The starting design was a 91-residue minibinder that laid its third and fourth helices against a largely helical patch of a Pseudomonas histidine kinase. Nothing was tested at the bench: all structures and binding effects here are computed.

Target: MLNGKEWQQAHPDFFDESQLLLGTCQECLAHLEMISNDQDAVECLLGTLFKLSETADNALIPSTADFARQLRCMLSIDYPNLRLTDEALQTLENCLTLLAWQLELIDPHTGQLLLDDTEQKELLGQLAYTCGQEVSKPVQEQLRS

Starting binder: SRYIDQMQRAIDLLRELGEEEATAVVEDAKSFVESANVPESSIGLIIQIVTQLVNMAEAGNPEIIRRAVRLLQRFLAVERERDAAERRRRQ

Binder residues Leu45, Ile49, Leu71 and Phe75 gathered around the target's Trp101, while Gln48, Gln52, Met56 and Ile64 met the target loop running from Leu114 to Asp116. Each round modified the best design so far, called the parent.

## Round 1: Leu45→Phe

Leu45, on helix 3, rested against target Asn94, Thr97, Leu98 and Trp101. Applied to the parent, Leu45→Phe was predicted to disfavor binding. The variant could not be placed reliably on the target, perhaps because a rigid ring was too bulky for the space leucine filled. Leucine stayed.

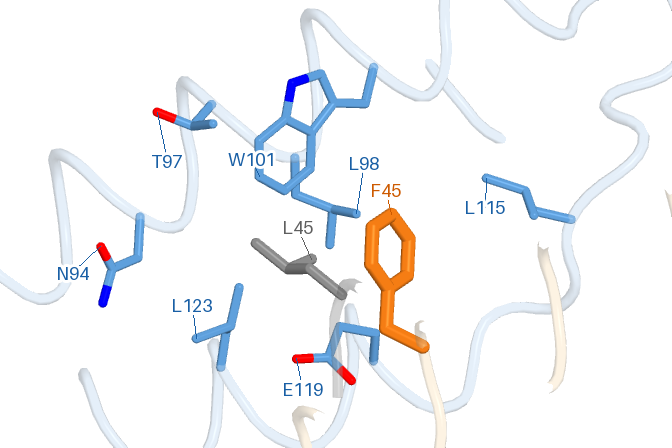
Leu45→Phe, with the old side chain in gray, the new in orange and target residues, including Asn94, Leu98 and Trp101, in blue. Here and below, any dashes link polar atoms that lie close in one sampled model; the discussion ignores those that don't recur across predictions.

## Round 2: Ser1→His/Ser42→His

The binder's Ser1 had no lasting target contact, and Ser42 on helix 3 only grazed target Asn94. The expected effect of two histidines on affinity was detrimental, so neither was kept. No dependable binding mode emerged. Crowding near Asn94 is plausible, but the substitutions were not tested separately.

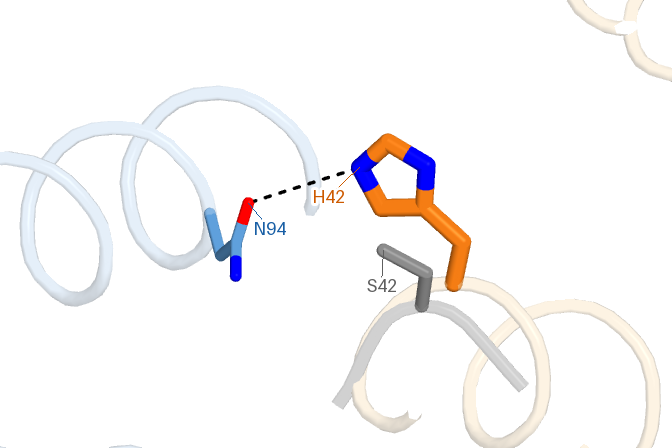
Ser42→His beside target Asn94.

## Round 3: Ala36→Thr

Ala36 sat in a binder loop without a regular partner on the target. The Ala36→Thr variant was predicted to bind about the same. Threonine found no partner either, and although binder Arg82 gained a hydrogen bond to target Gln90, the parent was retained.

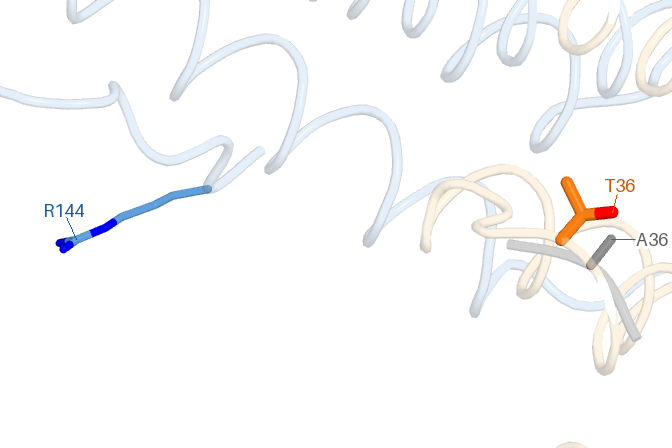
Ala36→Thr, shown with target Arg144.

## Round 4: Gln52→Phe

Gln52, on helix 3, hydrogen-bonded to the backbone of target Leu114 and leaned on Leu115. With Gln52→Phe, the modelled binder appeared to bind far more tightly, and it became the parent.

The ring gave up that hydrogen bond and nestled among target Leu105, Leu114 and Leu115, while binder Gln48 gained a hydrogen bond to the backbone of target Glu119. Covering a cluster of leucines probably paid better than making a polar bond that water could also supply.

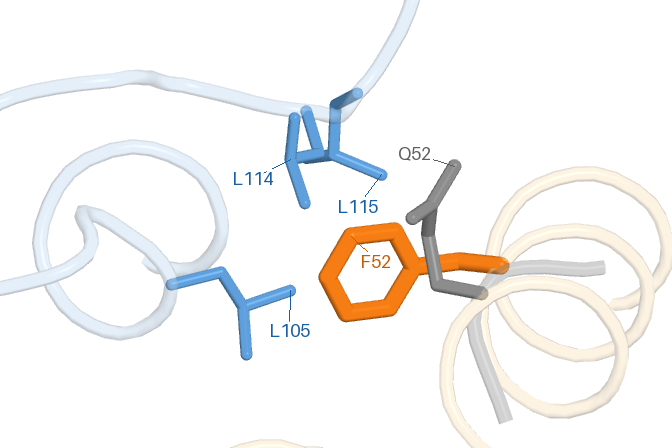
Gln52→Phe with target Leu105, Leu114 and Leu115.

## Round 5: Leu71→Phe/Arg82→Ser

On helix 4, Leu71 contacted target Trp101, Glu104 and Leu105, and Arg82 formed a salt bridge with target Glu93. Applied to the parent, this pair was predicted to disfavor binding strongly and was dropped.

Phe71 touched target Ala100 in place of Leu105, and Ser82 lost the bridge. Contacts shifted on helix 3 too: Leu45 left target Trp101, and Gln48 lost hydrogen bonds. The larger ring may have disturbed how the helices sat, though either substitution could have contributed.

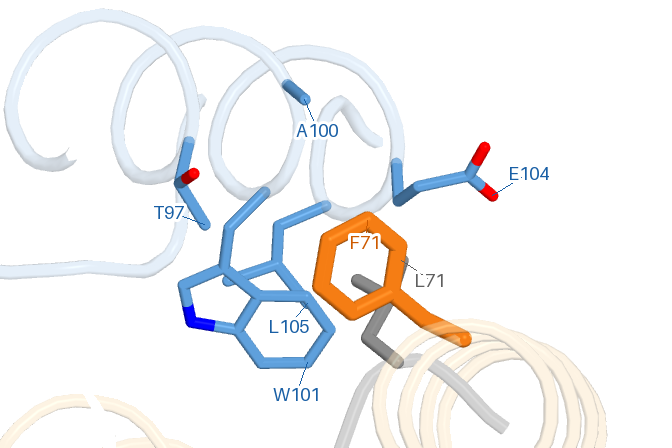
Leu71→Phe near target Ala100, Trp101, Glu104 and Leu105.

## Round 6: Gly44→Arg/Ile64→Leu

Gly44 on helix 3 just reached target Glu119, and Ile64 on helix 4 now only skimmed target Leu105, Ile106 and Asp107. The computed effect of the pair on affinity was beneficial, and both were carried forward.

Arg44 formed a salt bridge with Glu119 and Leu64 settled against Leu105, although binder Leu45 lost contact with target Thr97. A positive charge suits this acidic edge, and both new residues favor helices more than the old ones did. The credit cannot be divided between them.

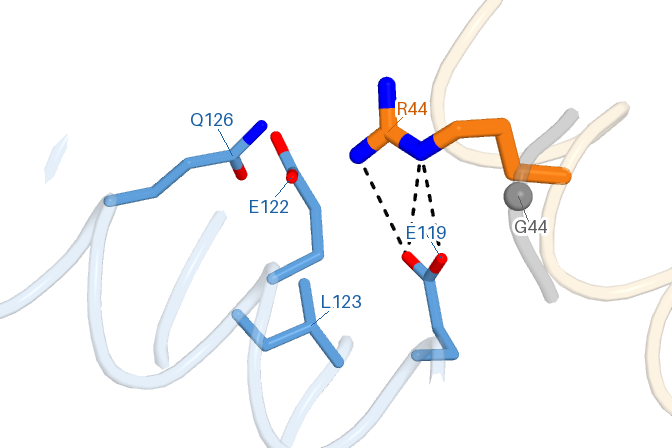
Gly44→Arg with target Glu119, Glu122, Leu123 and Gln126.

## Round 7: Glu63→Asp

Glu63, on helix 4, had no consistent contact with the target. For the Glu63→Asp variant, the prediction was roughly unchanged binding, and the parent stood. Aspartate kept the charge and likewise stayed clear of the target, so presumably little was at stake.

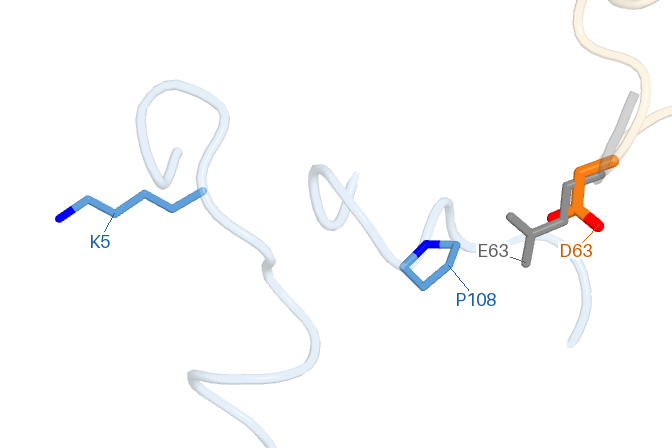
Glu63→Asp, shown with target Lys5 and Pro108.

## Round 8: Arg44→Lys/Leu45→Val

On helix 3, Arg44 paired with target Glu119, and Leu45 lay against target Asn94 and Trp101. With lysine and valine in their places, the binder appeared in the prediction to bind far less tightly. Neither was adopted.

There was no trustworthy pose to inspect. Both changes look conservative, but lysine lacks arginine's broad hydrogen-bonding group, and valine is shorter than leucine and less comfortable in a helix. Either or both might explain the loss.

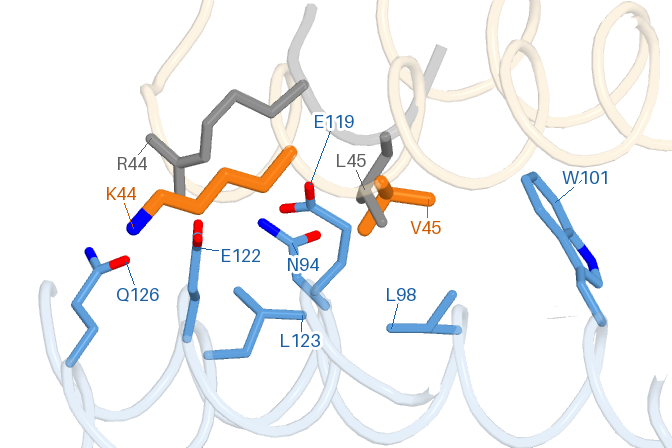
Arg44→Lys/Leu45→Val with target residues including Asn94, Trp101 and Glu119.

## Round 9: Leu71→Val

The parent's Leu71 spanned target Trp101, Glu104 and Leu105. Shortening it to valine was predicted to disfavor binding, so leucine remained.

Val71 no longer reached Leu105, and new salt bridges from binder Arg44 and Arg74 to target Glu122 and Glu104, respectively, did not compensate. Phenylalanine had also lost Leu105, which suggests that leucine's particular shape mattered here.

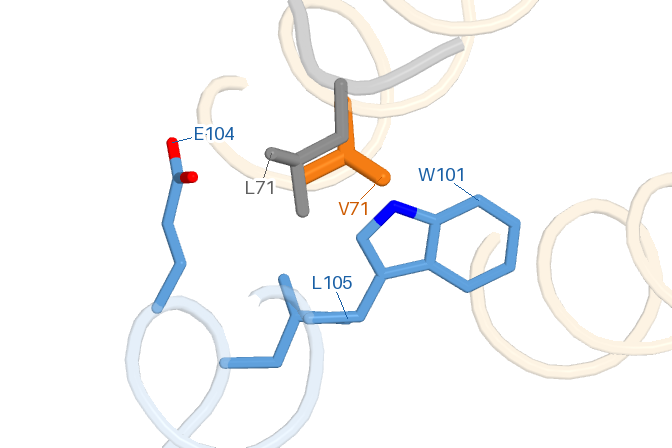
Leu71→Val opposite target Trp101, Glu104 and Leu105.

## Round 10: Ala68→Trp

Ala68, on helix 4, lightly brushed target Leu105. The predicted effect of tryptophan on affinity was severely detrimental, and alanine was kept. The complex had no convincing arrangement. Alanine's sparse contact probably concealed a tight space, where a large indole would hold the two proteins apart.

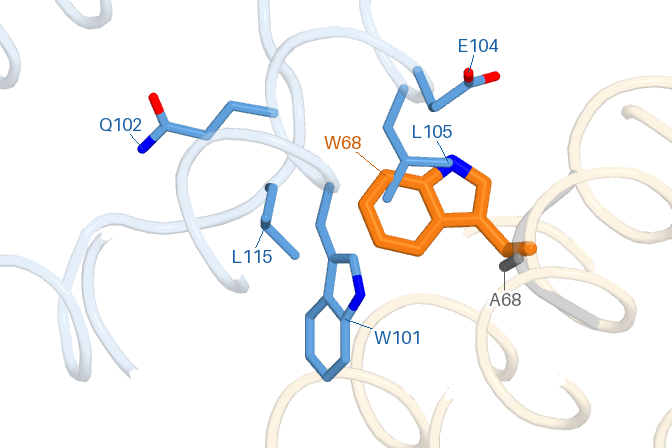
Ala68→Trp laid onto the parent's pose, with target residues including Trp101 and Leu105.

## Round 11: Val78→Ile/Ala85→Arg

Val78 and Ala85 lay further along helix 4, neither engaging the target steadily. This double variant was expected to bind about as well as the parent and was not taken forward. Both new side chains remained outside the interface, which likely explains the indifference.

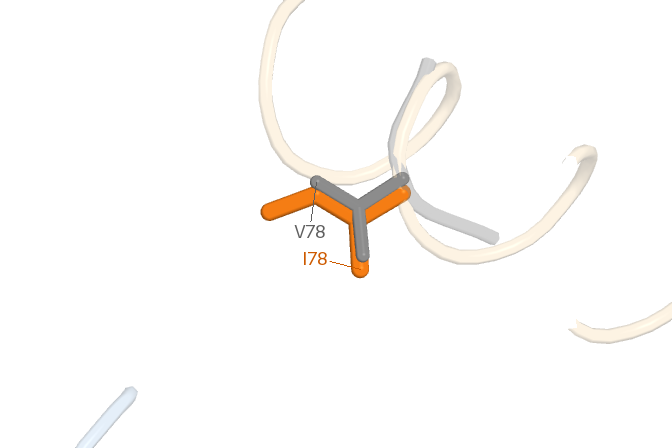
Val78→Ile, with no target residue near enough to draw.

## Round 12: Glu63→Leu/Arg82→Pro

On helix 4, Glu63 still lacked a target partner, while Arg82 bridged to target Glu93. With Glu63→Leu/Arg82→Pro, the modelled binder appeared to bind about as tightly, leaving the parent in place.

Leu63 met target Pro108, and Pro82 made no lasting contact, but binder Arg87 took over the bridge to Glu93. Proline usually disrupts helices, so it may have been tolerated because it lay near the chain's end, or offset by the new contacts.

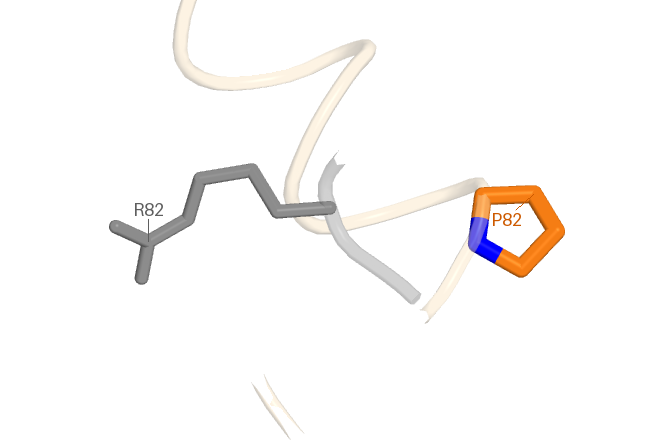
Arg82→Pro, with the old binder laid onto the new pose and no target residue close enough to show.

## Round 13: Gln48→Trp

Gln48, on helix 3, touched target Leu115 and Glu119 and hydrogen-bonded to Asp116 and the Glu119 backbone. Applied to the parent, Gln48→Trp was predicted to favor binding, and it was carried forward.

The indole traded those hydrogen bonds for contact with target Leu98, Trp101, Gln102, Leu105, Leu115 and Glu119. Binder Pro39, Glu40 and Ser41 gained contacts, while Arg44 lost its bridge to target Glu119 and Phe52 left target Leu114 and Leu115. This largely nonpolar hollow may prefer a less polar occupant than glutamine.

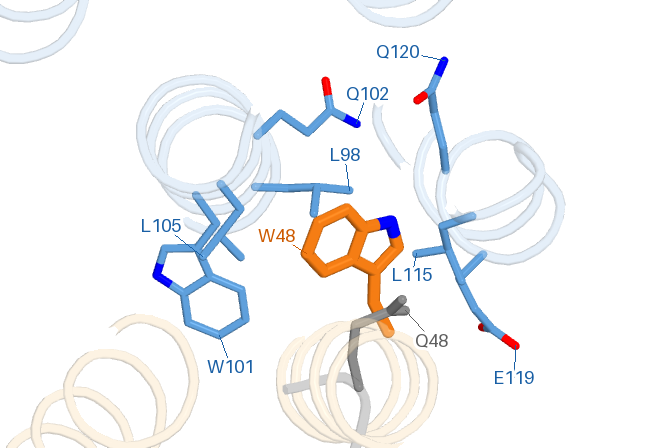
Gln48→Trp among target residues including Leu98, Trp101, Leu105 and Leu115.

## Round 14: Phe52→Val

By now, binder Phe52 rested only on target Leu105. The Phe52→Val variant was predicted to bind far worse and was discarded.

Valine touched target Leu105 and Leu115, and binder Arg44 regained its bridge to target Glu119, but the recent contacts of Pro39, Glu40 and Ser41 disappeared. Valine's own contacts do not explain so large a drop. The ring's bulk may have helped seat the whole helix.

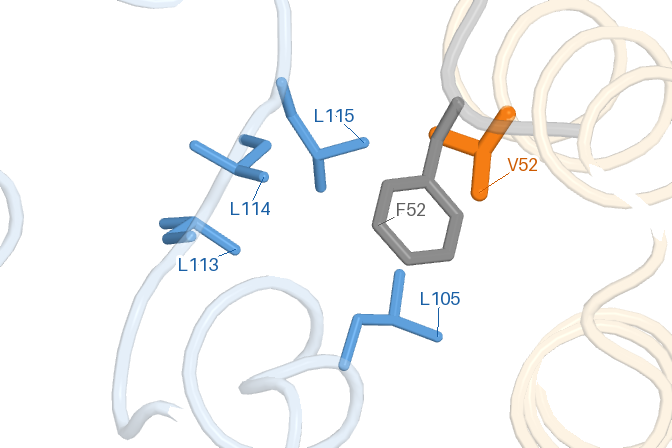
Phe52→Val with target Leu105, Leu113, Leu114 and Leu115.

## Round 15: Arg82→Gln

Binder Arg82, still paired with target Glu93, was this time changed alone. No real effect on affinity was expected from glutamine, and the parent stayed. Gln82 made only glancing contact with target Gln90. The lost salt bridge was probably worth little, as is common for exposed pairs at an interface's rim.

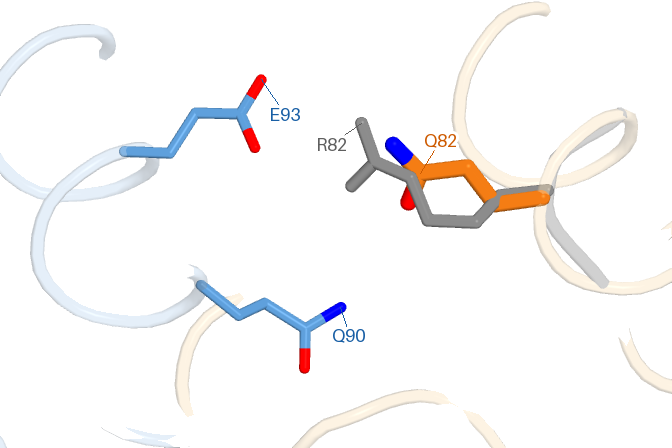
Arg82→Gln near target Gln90 and Glu93.

## Round 16: Trp48→Thr

Binder Trp48 filled the hollow bordered by target Leu98, Trp101, Leu105 and Leu115. With Trp48→Thr, the binder appeared in the computation to bind about as tightly, so tryptophan stayed.

Thr48 touched only Leu115, and the contacts gained by binder residues 39 to 41 were lost. However, Arg44 recovered its bridge to target Glu119, and Leu45 reached target Leu98. These neighbors may have compensated, so tryptophan's earlier gain need not have come from size alone.

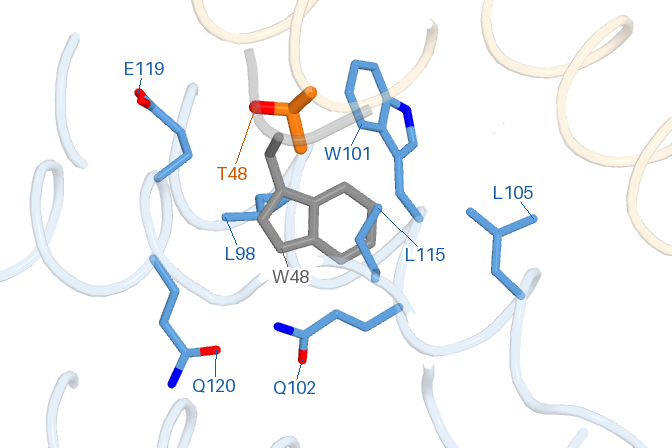
Trp48→Thr with target residues including Leu98, Trp101, Leu115 and Glu119.

## The best design and what the target favors

The round 13 design ranked best overall and was predicted to bind far better than the start. It carried Gly44→Arg/Gln48→Trp/Gln52→Phe/Ile64→Leu.

Final binder: SRYIDQMQRAIDLLRELGEEEATAVVEDAKSFVESANVPESSIRLIIWIVTFLVNMAEAGNPELIRRAVRLLQRFLAVERERDAAERRRRQ

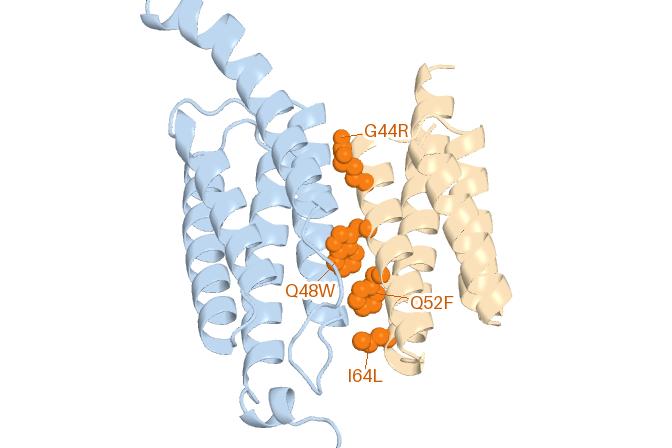
The final complex, with the target in pale blue, the binder in pale orange and side chains differing from the start as orange spheres.

The predictions favored a closely fitted hydrophobic face over target Trp101 and Leu105, built from binder Leu45, Trp48, Ile49, Phe52, Leu64, Ala68, Leu71 and Phe75. The clearest preferences were phenylalanine at 52, leucine at 45 and 71, and a small residue at 68. Position 48 accepted tryptophan or threonine. At the edge, arginine at 44 complemented target Glu119 and Glu122, although its benefit was seen only together with leucine at 64.

The changes to avoid, by these predictions, were extra bulk at binder positions 45 and 68 and shrinking 52 or 71 to valine. Phenylalanine at 71, valine at 45, lysine at 44 and histidine at 42 were also suspect, though tried only in pairs. Positions 36, 63, 78 and 85, and the salt bridge from 82, seemed to matter little.